Successive Mutations in a Minibinder Against a Cytochrome P460 Domain-Containing Protein

The target is a cytochrome P460 domain-containing protein from Hyphomicrobiales.

Target sequence: MAKSYTGGKHWAATRWKGFTQVTTQPYVSATHGGRQVQNLVNKIGLNAYKKFDDIKAVPVGSTMAKPSFTVGKDGEAKLGPLFIMEKMTKGFNADTSNWRYAAILPGGNTMGVTKATNSAGVAFCHECHVSGEDNDFLLLAPEEYRVK

Starting binder sequence: GEEERRKRELKREIKALREELIELLERVPGIPRHMMIMGRYTVAYALDLEADPNAPLEYLEALKEFLEYMVETVEMFEERQRRQ

Computed backbone of the complex, before any changes:
Amino acid sequence: MAKSYTGGKHWAATRWKGFTQVTTQPYVSATHGGRQVQNLVNKIGLNAYKKFDDIKAVPVGSTMAKPSFTVGKDGEAKLGPLFIMEKMTKGFNADTSNWRYAAILPGGNTMGVTKATNSAGVAFCHECHVSGEDNDFLLLAPEEYRVK
Amino acid sequence: GEEERRKRELKREIKALREELIELLERVPGIPRHMMIMGRYTVAYALDLEADPNAPLEYLEALKEFLEYMVETVEMFEERQRRQ
Repeated sequence: MAKSYTGGKHWAATRWKGFTQVTTQPYVSATHGGRQVQNLVNKIGLNAYKKFDDIKAVPVGSTMAKPSFTVGKDGEAKLGPLFIMEKMTKGFNADTSNWRYAAILPGGNTMGVTKATNSAGVAFCHECHVSGEDNDFLLLAPEEYRVK
Repeated sequence: GEEERRKRELKREIKALREELIELLERVPGIPRHMMIMGRYTVAYALDLEADPNAPLEYLEALKEFLEYMVETVEMFEERQRRQ
């Protein structure tokens, strides 16, 4: 539905569609349950993010959105969670290297927000993202799906 | 009242989904590391909320929806393996 995710209270649920898409097409993500995903980045993070494999650090305020979906037997897309990462100021949370994660469900419910509402619901996020430590904890799309 | 009845219903649904997810995670071979991490954390979180008499209604609602997502995700992974 056009209003999916926006029934919730998380600010990114209404703003993520205005982010810049940094993937050329949806791709099957090995890291988000094998669903198809897109990657989008806000203006603050865009220039740094587009260095891709050469990212050292993105600026504070950089926000990445990863909507997910599946294509059903009838060819119709079914939305999955919207995953968010936001680079916070130094001192925000050493346990997540100052990344604030969120997961917003298609119905608008928020599964959790790091150090805020229901943070246990997103504790898994950084556990996966530590594997991208040398890339500022970002797990990138395969090279063939990256914008130039 | 009605809220407490709804919470009991949600906890029953959450328990059923959690048990289904556990069974899938144990049975399905070759689950990717990231899917296993998401699954294990979600199971642990579900157990905590099920045991919490003060768990907020909206947390239970979100968890139920996320568990449905996780079960479906592991089932889809299993189906793809069978098609190879």

The structures and binding effects described here are all computed estimates, and only experiments could confirm them.

1. The first candidate carried the mutation Glu65Gln, on helix 3 of the binder. It was predicted to be stabilizing for binding, by a clear margin, and it became the new parent. In the starting design, Glu65 packed against Leu105 of the target, and its side chain hydrogen-bonded to the backbone of the target's Gly107. Gln65 kept the packing on Leu105 but exchanged the old hydrogen bond for two others, one to the backbone of Pro106 and one to the side chain of Asn109. The mutation removed a negative charge while keeping a side chain of almost the same size. A neutral, polar group probably suited this stretch of the target better, since it could pair with both the backbone and the uncharged Asn109.

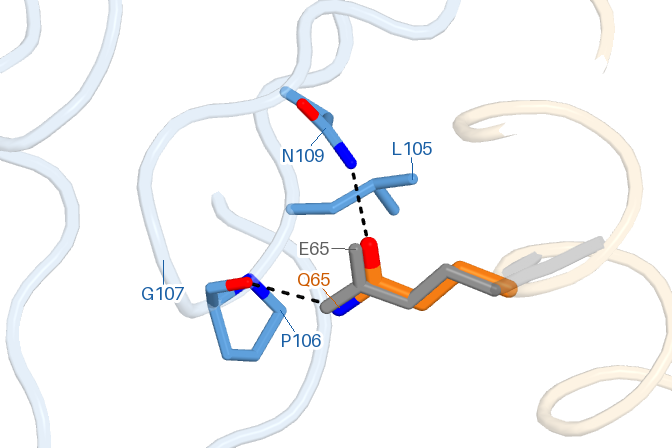
Close-up of Glu65Gln, with the old side chain in gray, the new one in orange and target residues Leu105, Pro106, Gly107 and Asn109 in blue. Here and below, any dashes link polar atoms that lie close in one sampled model; a bond that most other predictions lack is treated as absent in the text.

2. The next candidate was Ala62Gln, one helical turn before residue 65 on helix 3. The mutation was predicted to make the binder bind the target far worse, so the parent was kept. Ala62 had made only light contact with the target's Leu105, Asn109, Thr110 and Met111. Gln62 reached further: it packed on Asn109 and Thr110 and hydrogen-bonded to the backbone of Thr110. Contacts elsewhere were lost, however. The binder's Ile37 no longer packed on Phe124, Tyr59 let go of Thr117, and Gln65 lost its hydrogen bond to Asn109. The likely reason is size, with the longer side chain fitting poorly where a small alanine had sat close to the target. New contacts at one position do not guarantee a better interface.

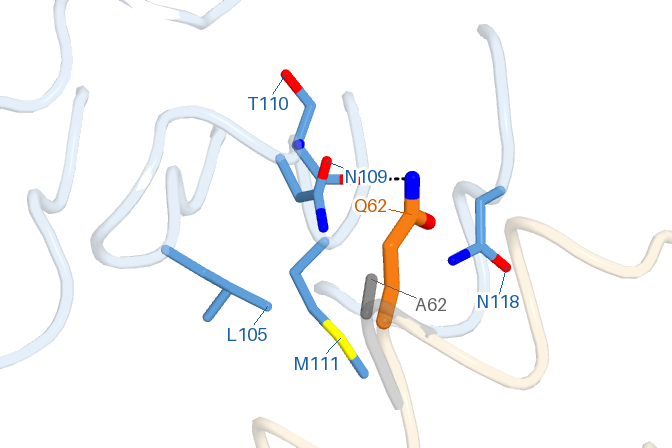
Close-up of Ala62Gln, with target residues Leu105, Asn109, Thr110, Met111 and Asn118.

3. The mutation Tyr41Gln was then tried on helix 2. Under it, the interface with the target was predicted to become much weaker, and the parent again stood. Tyr41 had packed on three target residues, Ala123, Phe124 and Glu127. Gln41 still packed on Phe124 and gained hydrogen bonds to the backbone of Phe124 and to Glu127, but it gave up Ala123. By a simple count of polar contacts, the candidate looked improved. The prediction suggests instead that the broad aromatic ring of tyrosine was worth more here than the hydrogen bonds that replaced it.

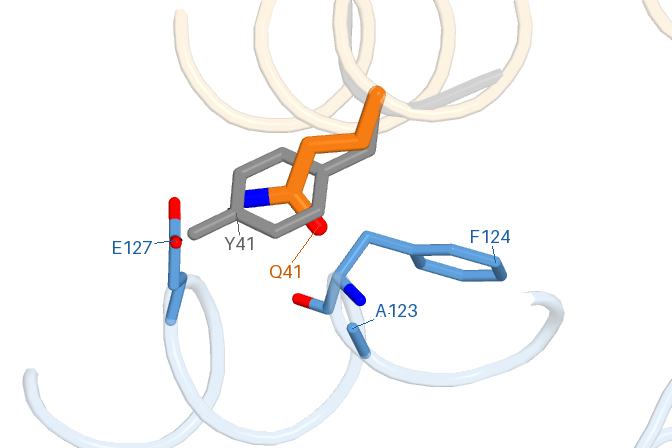
Close-up of Tyr41Gln, with target residues Ala123, Phe124 and Glu127.

4. Phe66Leu came next, on helix 3. Predicted binding affinity following this mutation turned out far lower, and the candidate was not carried forward. In the parent, Phe66 packed on four target residues: Pro81, Leu105, Met111 and Phe124. Leu66 held on to Met111 alone, and the binder's Tyr45, on helix 2, also lost its packing on Met111. Leucine is hydrophobic too, so polarity was not what changed. The smaller side chain, lacking an aromatic ring, probably could not cover the same group of nonpolar target residues.

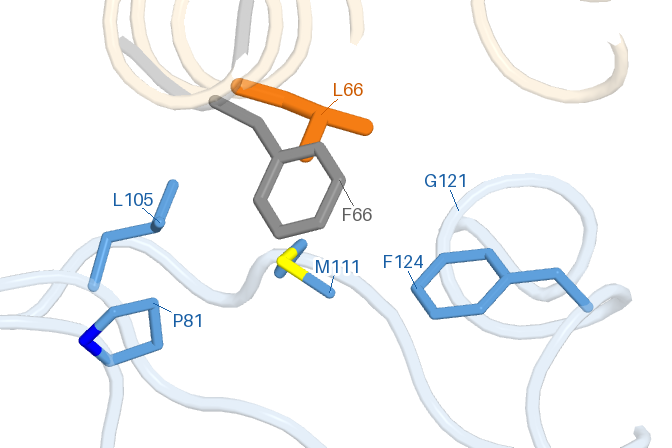
Close-up of Phe66Leu, with target residues Pro81, Leu105, Met111, Gly121 and Phe124.

5. Tyr69Val was made further along helix 3. Predicted binding of the binder to the target, given this mutation, dropped sharply, and the parent was unchanged. The side chain of Tyr69 had hydrogen-bonded to the backbone of the target's His32 while packing on Arg35 and Pro81. Val69 kept only the packing on Pro81. A hydrogen bond to Arg35 did appear, but it came from the binder's backbone at residue 69, not from the valine side chain. The binder's Ile37 also lost its packing on Phe124. The simplest inference is that valine was too small to replace the tyrosine ring.

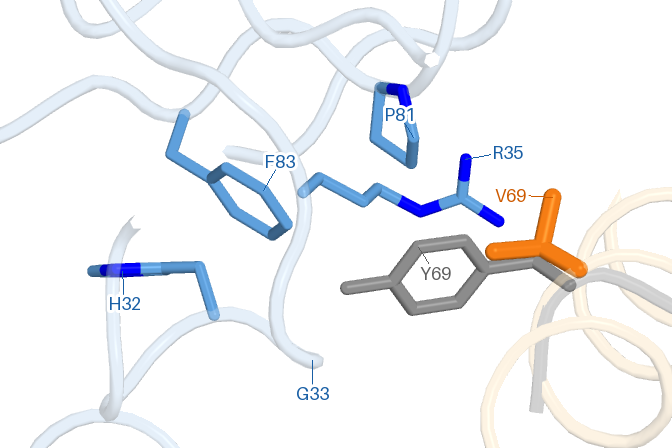
Close-up of Tyr69Val, with target residues His32, Gly33, Arg35, Pro81 and Phe83.

6. This candidate combined two helix 3 mutations, Glu61Arg and Phe66Leu. Introducing them together was predicted to lower binding to the target severely, and the parent was retained. Glu61 had made only slight contact with the target's Asn109, whereas Phe66 packed on Pro81, Leu105, Met111 and Phe124. With both changes in place, the model gave no dependable position for either new side chain against the target, so no replacement contacts can be described. Phe66Leu had already been predicted to be very harmful by itself, which is enough to account for a poor result. The effect of Arg61 therefore cannot be judged from this pair.

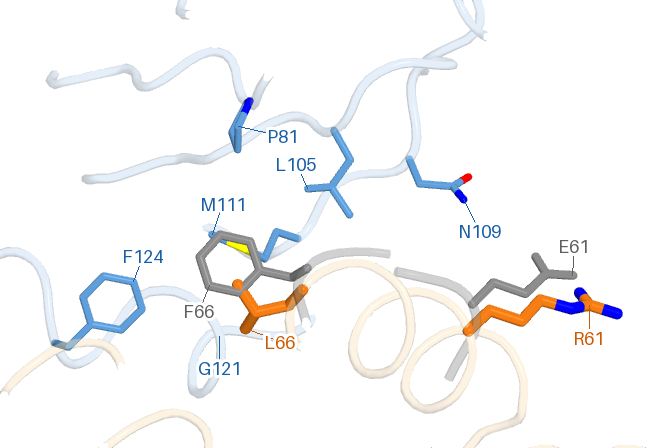
Close-up of Phe66Leu and Glu61Arg, with target residues Pro81, Leu105, Asn109, Met111, Gly121 and Phe124.

7. Tyr69Arg returned to the tyrosine on helix 3. The mutation was predicted to be strongly destabilizing for binding, and the parent remained in place. Tyr69 still hydrogen-bonded through its side chain to the backbone of His32 and packed on Arg35 and Pro81. For Arg69, the model did not settle on a reliable arrangement at the interface. Arginine is long, unlike the valine tried earlier, so lack of reach cannot explain both failures. What the two substitutions share is the loss of the aromatic ring, and that is the more likely common cause.

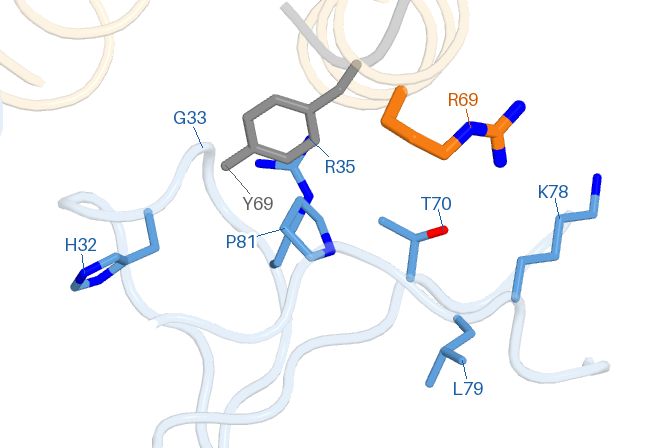
Close-up of Tyr69Arg, with target residues His32, Gly33, Arg35, Thr70, Lys78, Leu79 and Pro81.

8. Two helix 3 mutations were made together here, Tyr59Met and Thr73Asp. The pair was predicted to make the binder bind the target better, by a clear margin, and the double mutant became the parent. Tyr59 had packed on the target's Thr117 and Asn118; Met59 packed on Asn118 only, and the binder's Tyr45 lost its own contact with Asn118. At the other site, Thr73 had packed on Gly33 and hydrogen-bonded to Arg35. Asp73 kept the packing and formed a salt bridge with Arg35. An acidic side chain facing a basic one is a plausible source of the gain, but because the mutations came together, neither can be given the credit.

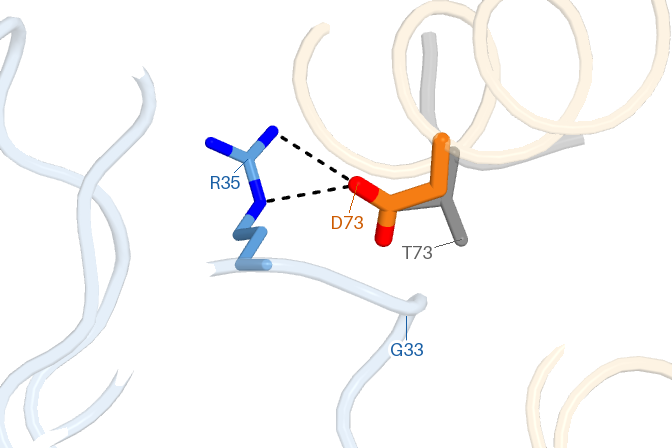
Close-up of Thr73Asp, with target residues Gly33 and Arg35.

9. Met38Ile was tested on helix 2. Under this mutation, the interface with the target was predicted to become neither stronger nor weaker to any meaningful degree, so the parent was left as it was. Met38 packed on the target's Phe124, and Ile38 did the same. The two side chains differ in shape, but both are nonpolar and similar in bulk. That similarity probably explains why one could stand in for the other.

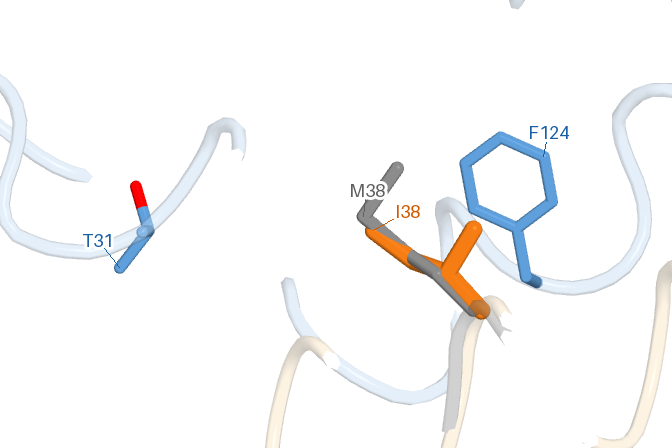
Close-up of Met38Ile, with target residues Thr31 and Phe124.

10. The next candidate paired Met38Phe on helix 2 with Glu58Phe on helix 3. Predicted binding affinity following the two mutations turned out far lower, and neither was kept. In the parent, Met38 packed on Phe124, while Glu58 merely brushed the target's Lys9. Once both residues were phenylalanine, the model offered no trustworthy placement for either ring. Added bulk at position 38 may have been a problem, but so may the replacement of a charged residue by a large hydrophobic one at position 58. The pair does not separate these possibilities.

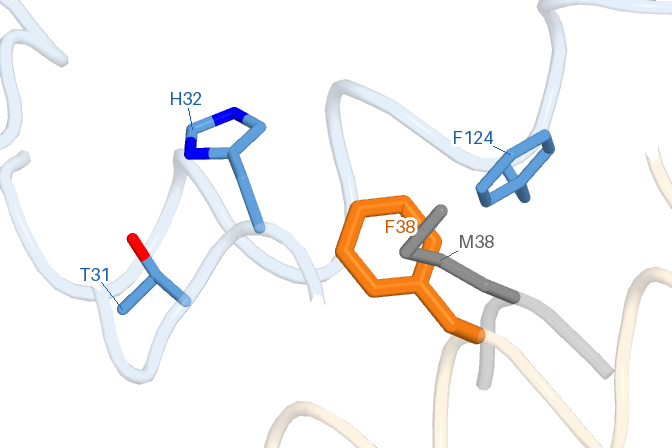
Close-up of Met38Phe, with target residues Thr31, His32 and Phe124.

11. Met59Asn revisited position 59 on helix 3. Predicted binding of the binder to the target, given this mutation, rose clearly, and the candidate became the parent. Met59 had packed on the target's Asn118, but the shorter, polar Asn59 made only marginal contact with it. The listed contacts therefore do not explain the gain, since the interface seemed to lose packing here rather than add it. The result does show that a residue touching the target more is not always preferred.

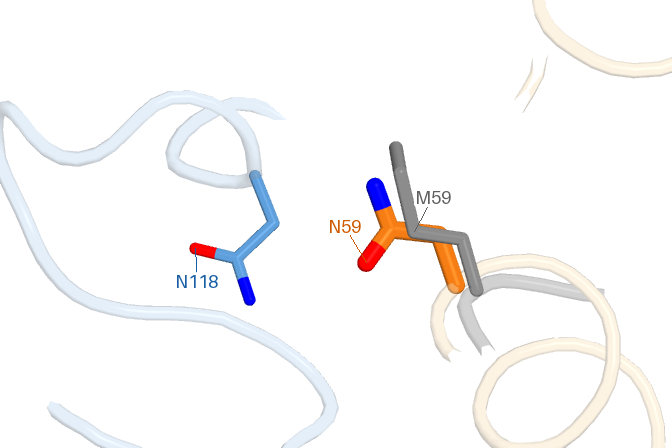
Close-up of Met59Asn, with target residue Asn118.

12. Glu72Asp shortened an acidic side chain on helix 3. Introducing it was predicted to leave binding to the target essentially intact, and the parent was not replaced. Glu72 had formed salt bridges with two basic target residues, Arg35 and Lys78. Asp72 carries the same charge on a shorter side chain, and it held no lasting contact with the target, probably because it could not reach as far. The nearly level outcome suggests that these two salt bridges contributed little to the predicted binding.

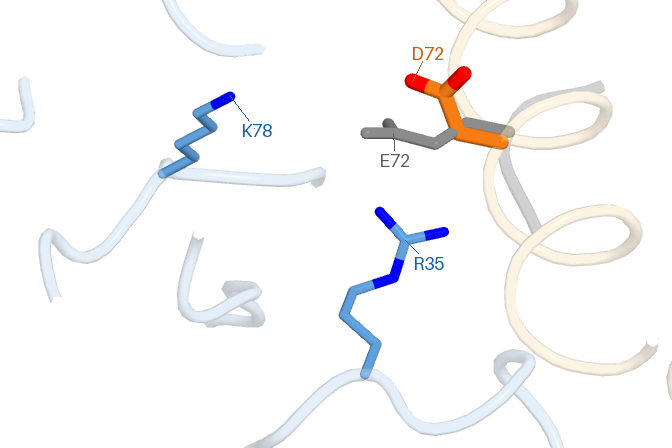
Close-up of Glu72Asp, with target residues Arg35 and Lys78.

13. Asp73Leu was tried at the neighboring position. The mutation was predicted to be destabilizing for binding, plainly though not drastically, and the parent was kept. Asp73 packed on Gly33 and formed a salt bridge with Arg35, both on the target. Leu73 packed on both residues but could not form the salt bridge. Two other ionic contacts also disappeared: the one between the binder's Arg40 and the target's Glu127, and the one between the binder's Glu72 and Arg35. The likely reason for the decline is that leucine offered no negative charge to the basic Arg35.

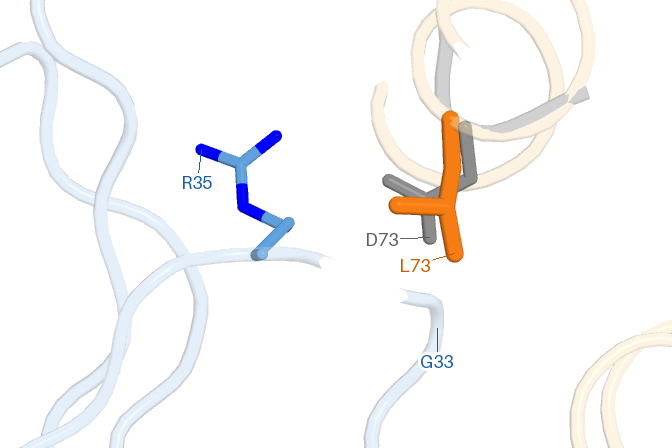
Close-up of Asp73Leu, with target residues Gly33 and Arg35.

14. Asp73Tyr placed a large aromatic residue at the same site. It was predicted to make the binder bind the target worse, again by a plain margin, and was not carried forward. Like leucine, Tyr73 packed on Gly33 and Arg35 without the salt bridge. On helix 2, the binder's His34 lost its packing on His32 and its hydrogen bond to the backbone of Gly33, and Arg40 lost its salt bridge with Glu127. Tyrosine's ring and hydroxyl group did not make up for the missing charge, which fits the explanation offered for leucine.

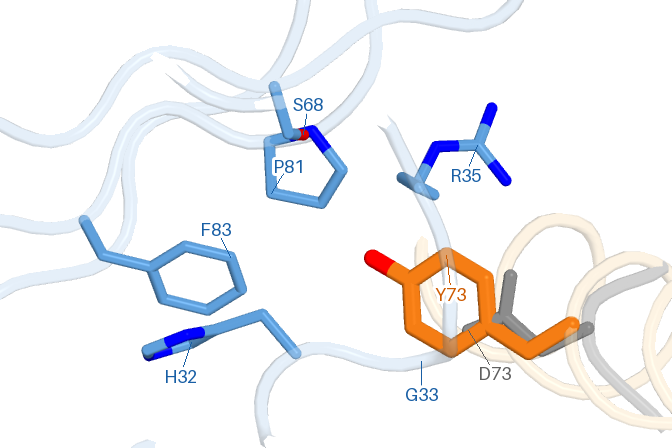
Close-up of Asp73Tyr, with target residues His32, Gly33, Arg35, Ser68, Pro81 and Phe83.

15. Asp73Trp was combined with Met76Asn, one turn further along helix 3. Under the two mutations, the interface with the target was predicted to become much weaker, so the parent stood. Asp73 had supplied packing on Gly33 and the salt bridge with Arg35, and Met76 had packed on the target's Thr70. The model found no convincing position for Trp73 or Asn76. Tryptophan removed the acidic group, as leucine and tyrosine had, but the separate contribution of Met76Asn remains unknown.

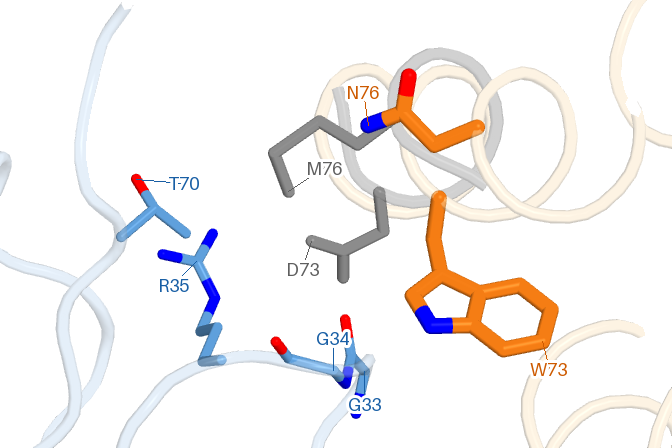
Close-up of Asp73Trp and Met76Asn, with target residues Gly33, Gly34, Arg35 and Thr70.

16. This candidate changed two helix 3 residues, Phe66Ile and Tyr69Lys. Predicted binding affinity following the pair turned out far lower, and the parent was retained. Phe66 packed on Pro81, Leu105, Met111 and Phe124. Tyr69 now packed on Arg35, Gly80, Pro81 and Pro106, while the binder's backbone at that residue hydrogen-bonded to Arg35. Neither Ile66 nor Lys69 was given a dependable position at the interface. Two aromatic rings were lost at once, in keeping with the earlier single mutations at these sites, though the pair cannot show how much each loss mattered.

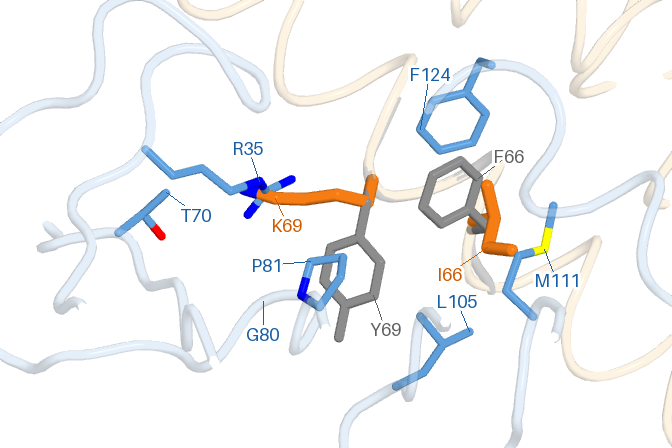
Phe66Ile and Tyr69Lys laid onto the earlier design's pose, with target residues Arg35, Thr70, Gly80, Pro81, Leu105, Met111 and Phe124.

17. His34Asn was made on helix 2. Predicted binding of the binder to the target, given this mutation, stayed about level, and the parent did not change. His34 had packed on Thr31 and His32 and hydrogen-bonded to the backbone of Gly33. Asn34 still packed on Thr31, and its side chain found another hydrogen bond, to the backbone of Ala30. The binder's Arg40 lost its salt bridge with Glu127. Both residues are polar and can hydrogen-bond, which may be why one loop contact could be traded for another at little predicted cost.

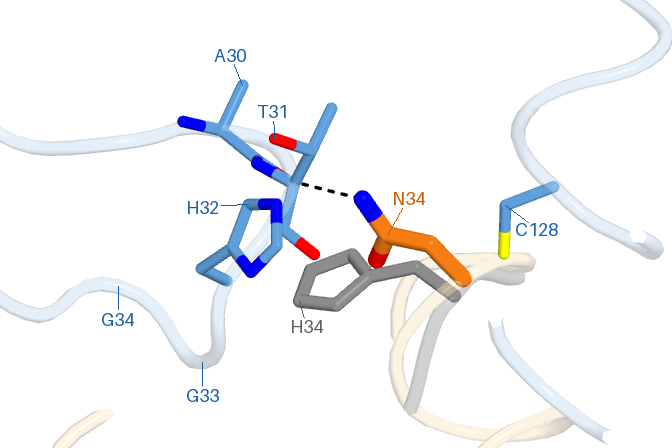
Close-up of His34Asn, with target residues Ala30, Thr31, His32, Gly33, Gly34 and Cys128.

18. Met38Gln on helix 2 was combined with Gln65Glu on helix 3, the latter restoring the starting residue at position 65. Introducing both was predicted to leave binding to the target roughly intact, and the parent was kept. Gln38 packed on Phe124, as Met38 had. Glu65 still packed on Leu105 but lost the hydrogen bonds that Gln65 had made to the backbone of Pro106 and to Asn109. Glutamine had been favored over glutamate when position 65 was changed alone. Whether that advantage had faded in the newer parent, or was offset by Gln38, cannot be decided from the pair.

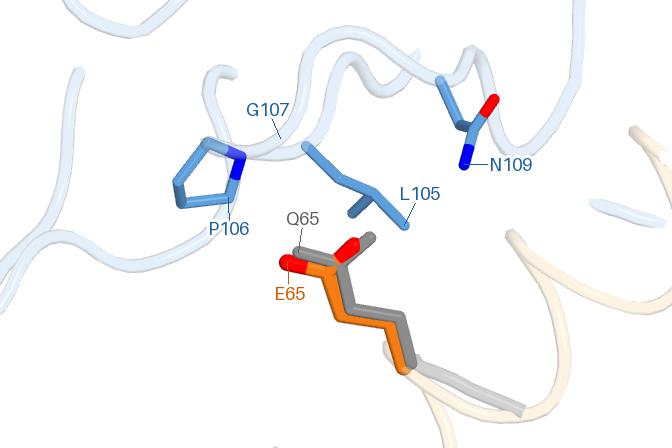
Close-up of Gln65Glu, with target residues Leu105, Pro106, Gly107 and Asn109.

The best design overall was the parent established by Met59Asn. It differs from the starting binder at three positions, with Asn59, Gln65 and Asp73, and its predicted binding was far better than that of the starting design.

Final binder sequence: GEEERRKRELKREIKALREELIELLERVPGIPRHMMIMGRYTVAYALDLEADPNAPLENLEALKQFLEYMVEDVEMFEERQRRQ

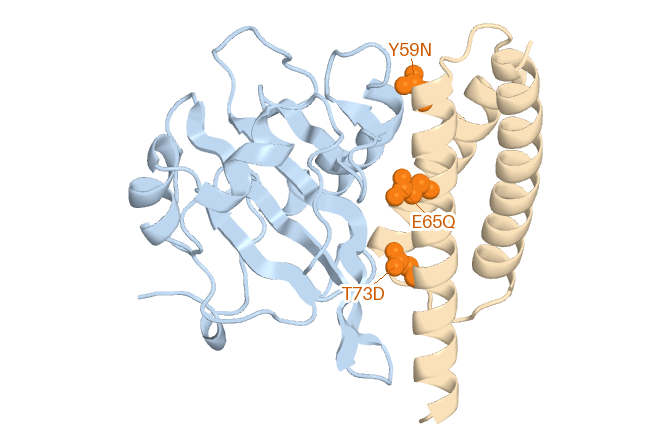
The whole final complex, with the target in pale blue, the binder in pale orange and the side chains that differ from the start shown as orange spheres.

What this target wants from a binder, as far as the predictions show, is first a set of aromatic side chains over its nonpolar surface. Phe66 should cover Pro81, Leu105, Met111 and Phe124; leucine was far worse there. Tyr69 should pack around Arg35 and Pro81, where valine and arginine each failed badly. Tyr41 should lie against Ala123, Phe124 and Glu127, and glutamine's hydrogen bonds were no substitute.

Around this core, the predictions favor closer matching of charge and size. Position 73 faces Arg35 and favors aspartate over leucine or tyrosine, although the original gain from threonine came together with a change at position 59. Position 65 favors a neutral, polar glutamine near Pro106 and Asn109, but less certainly, since a later pair that restored glutamate was about level. Position 62 should stay small: alanine was strongly preferred to glutamine. At position 59, asparagine was favored over methionine for reasons the contacts do not reveal.

Other positions were more forgiving. Methionine and isoleucine were nearly equivalent at position 38, as were glutamate and aspartate at 72, and histidine and asparagine at 34. The predictions advise against trimming the aromatic core, crowding position 62, or giving up the acidic group opposite Arg35. They also advise against judging a mutation only by the contacts it adds. Large aromatic residues at positions 38 and 58 did badly together, but which one was at fault remains open.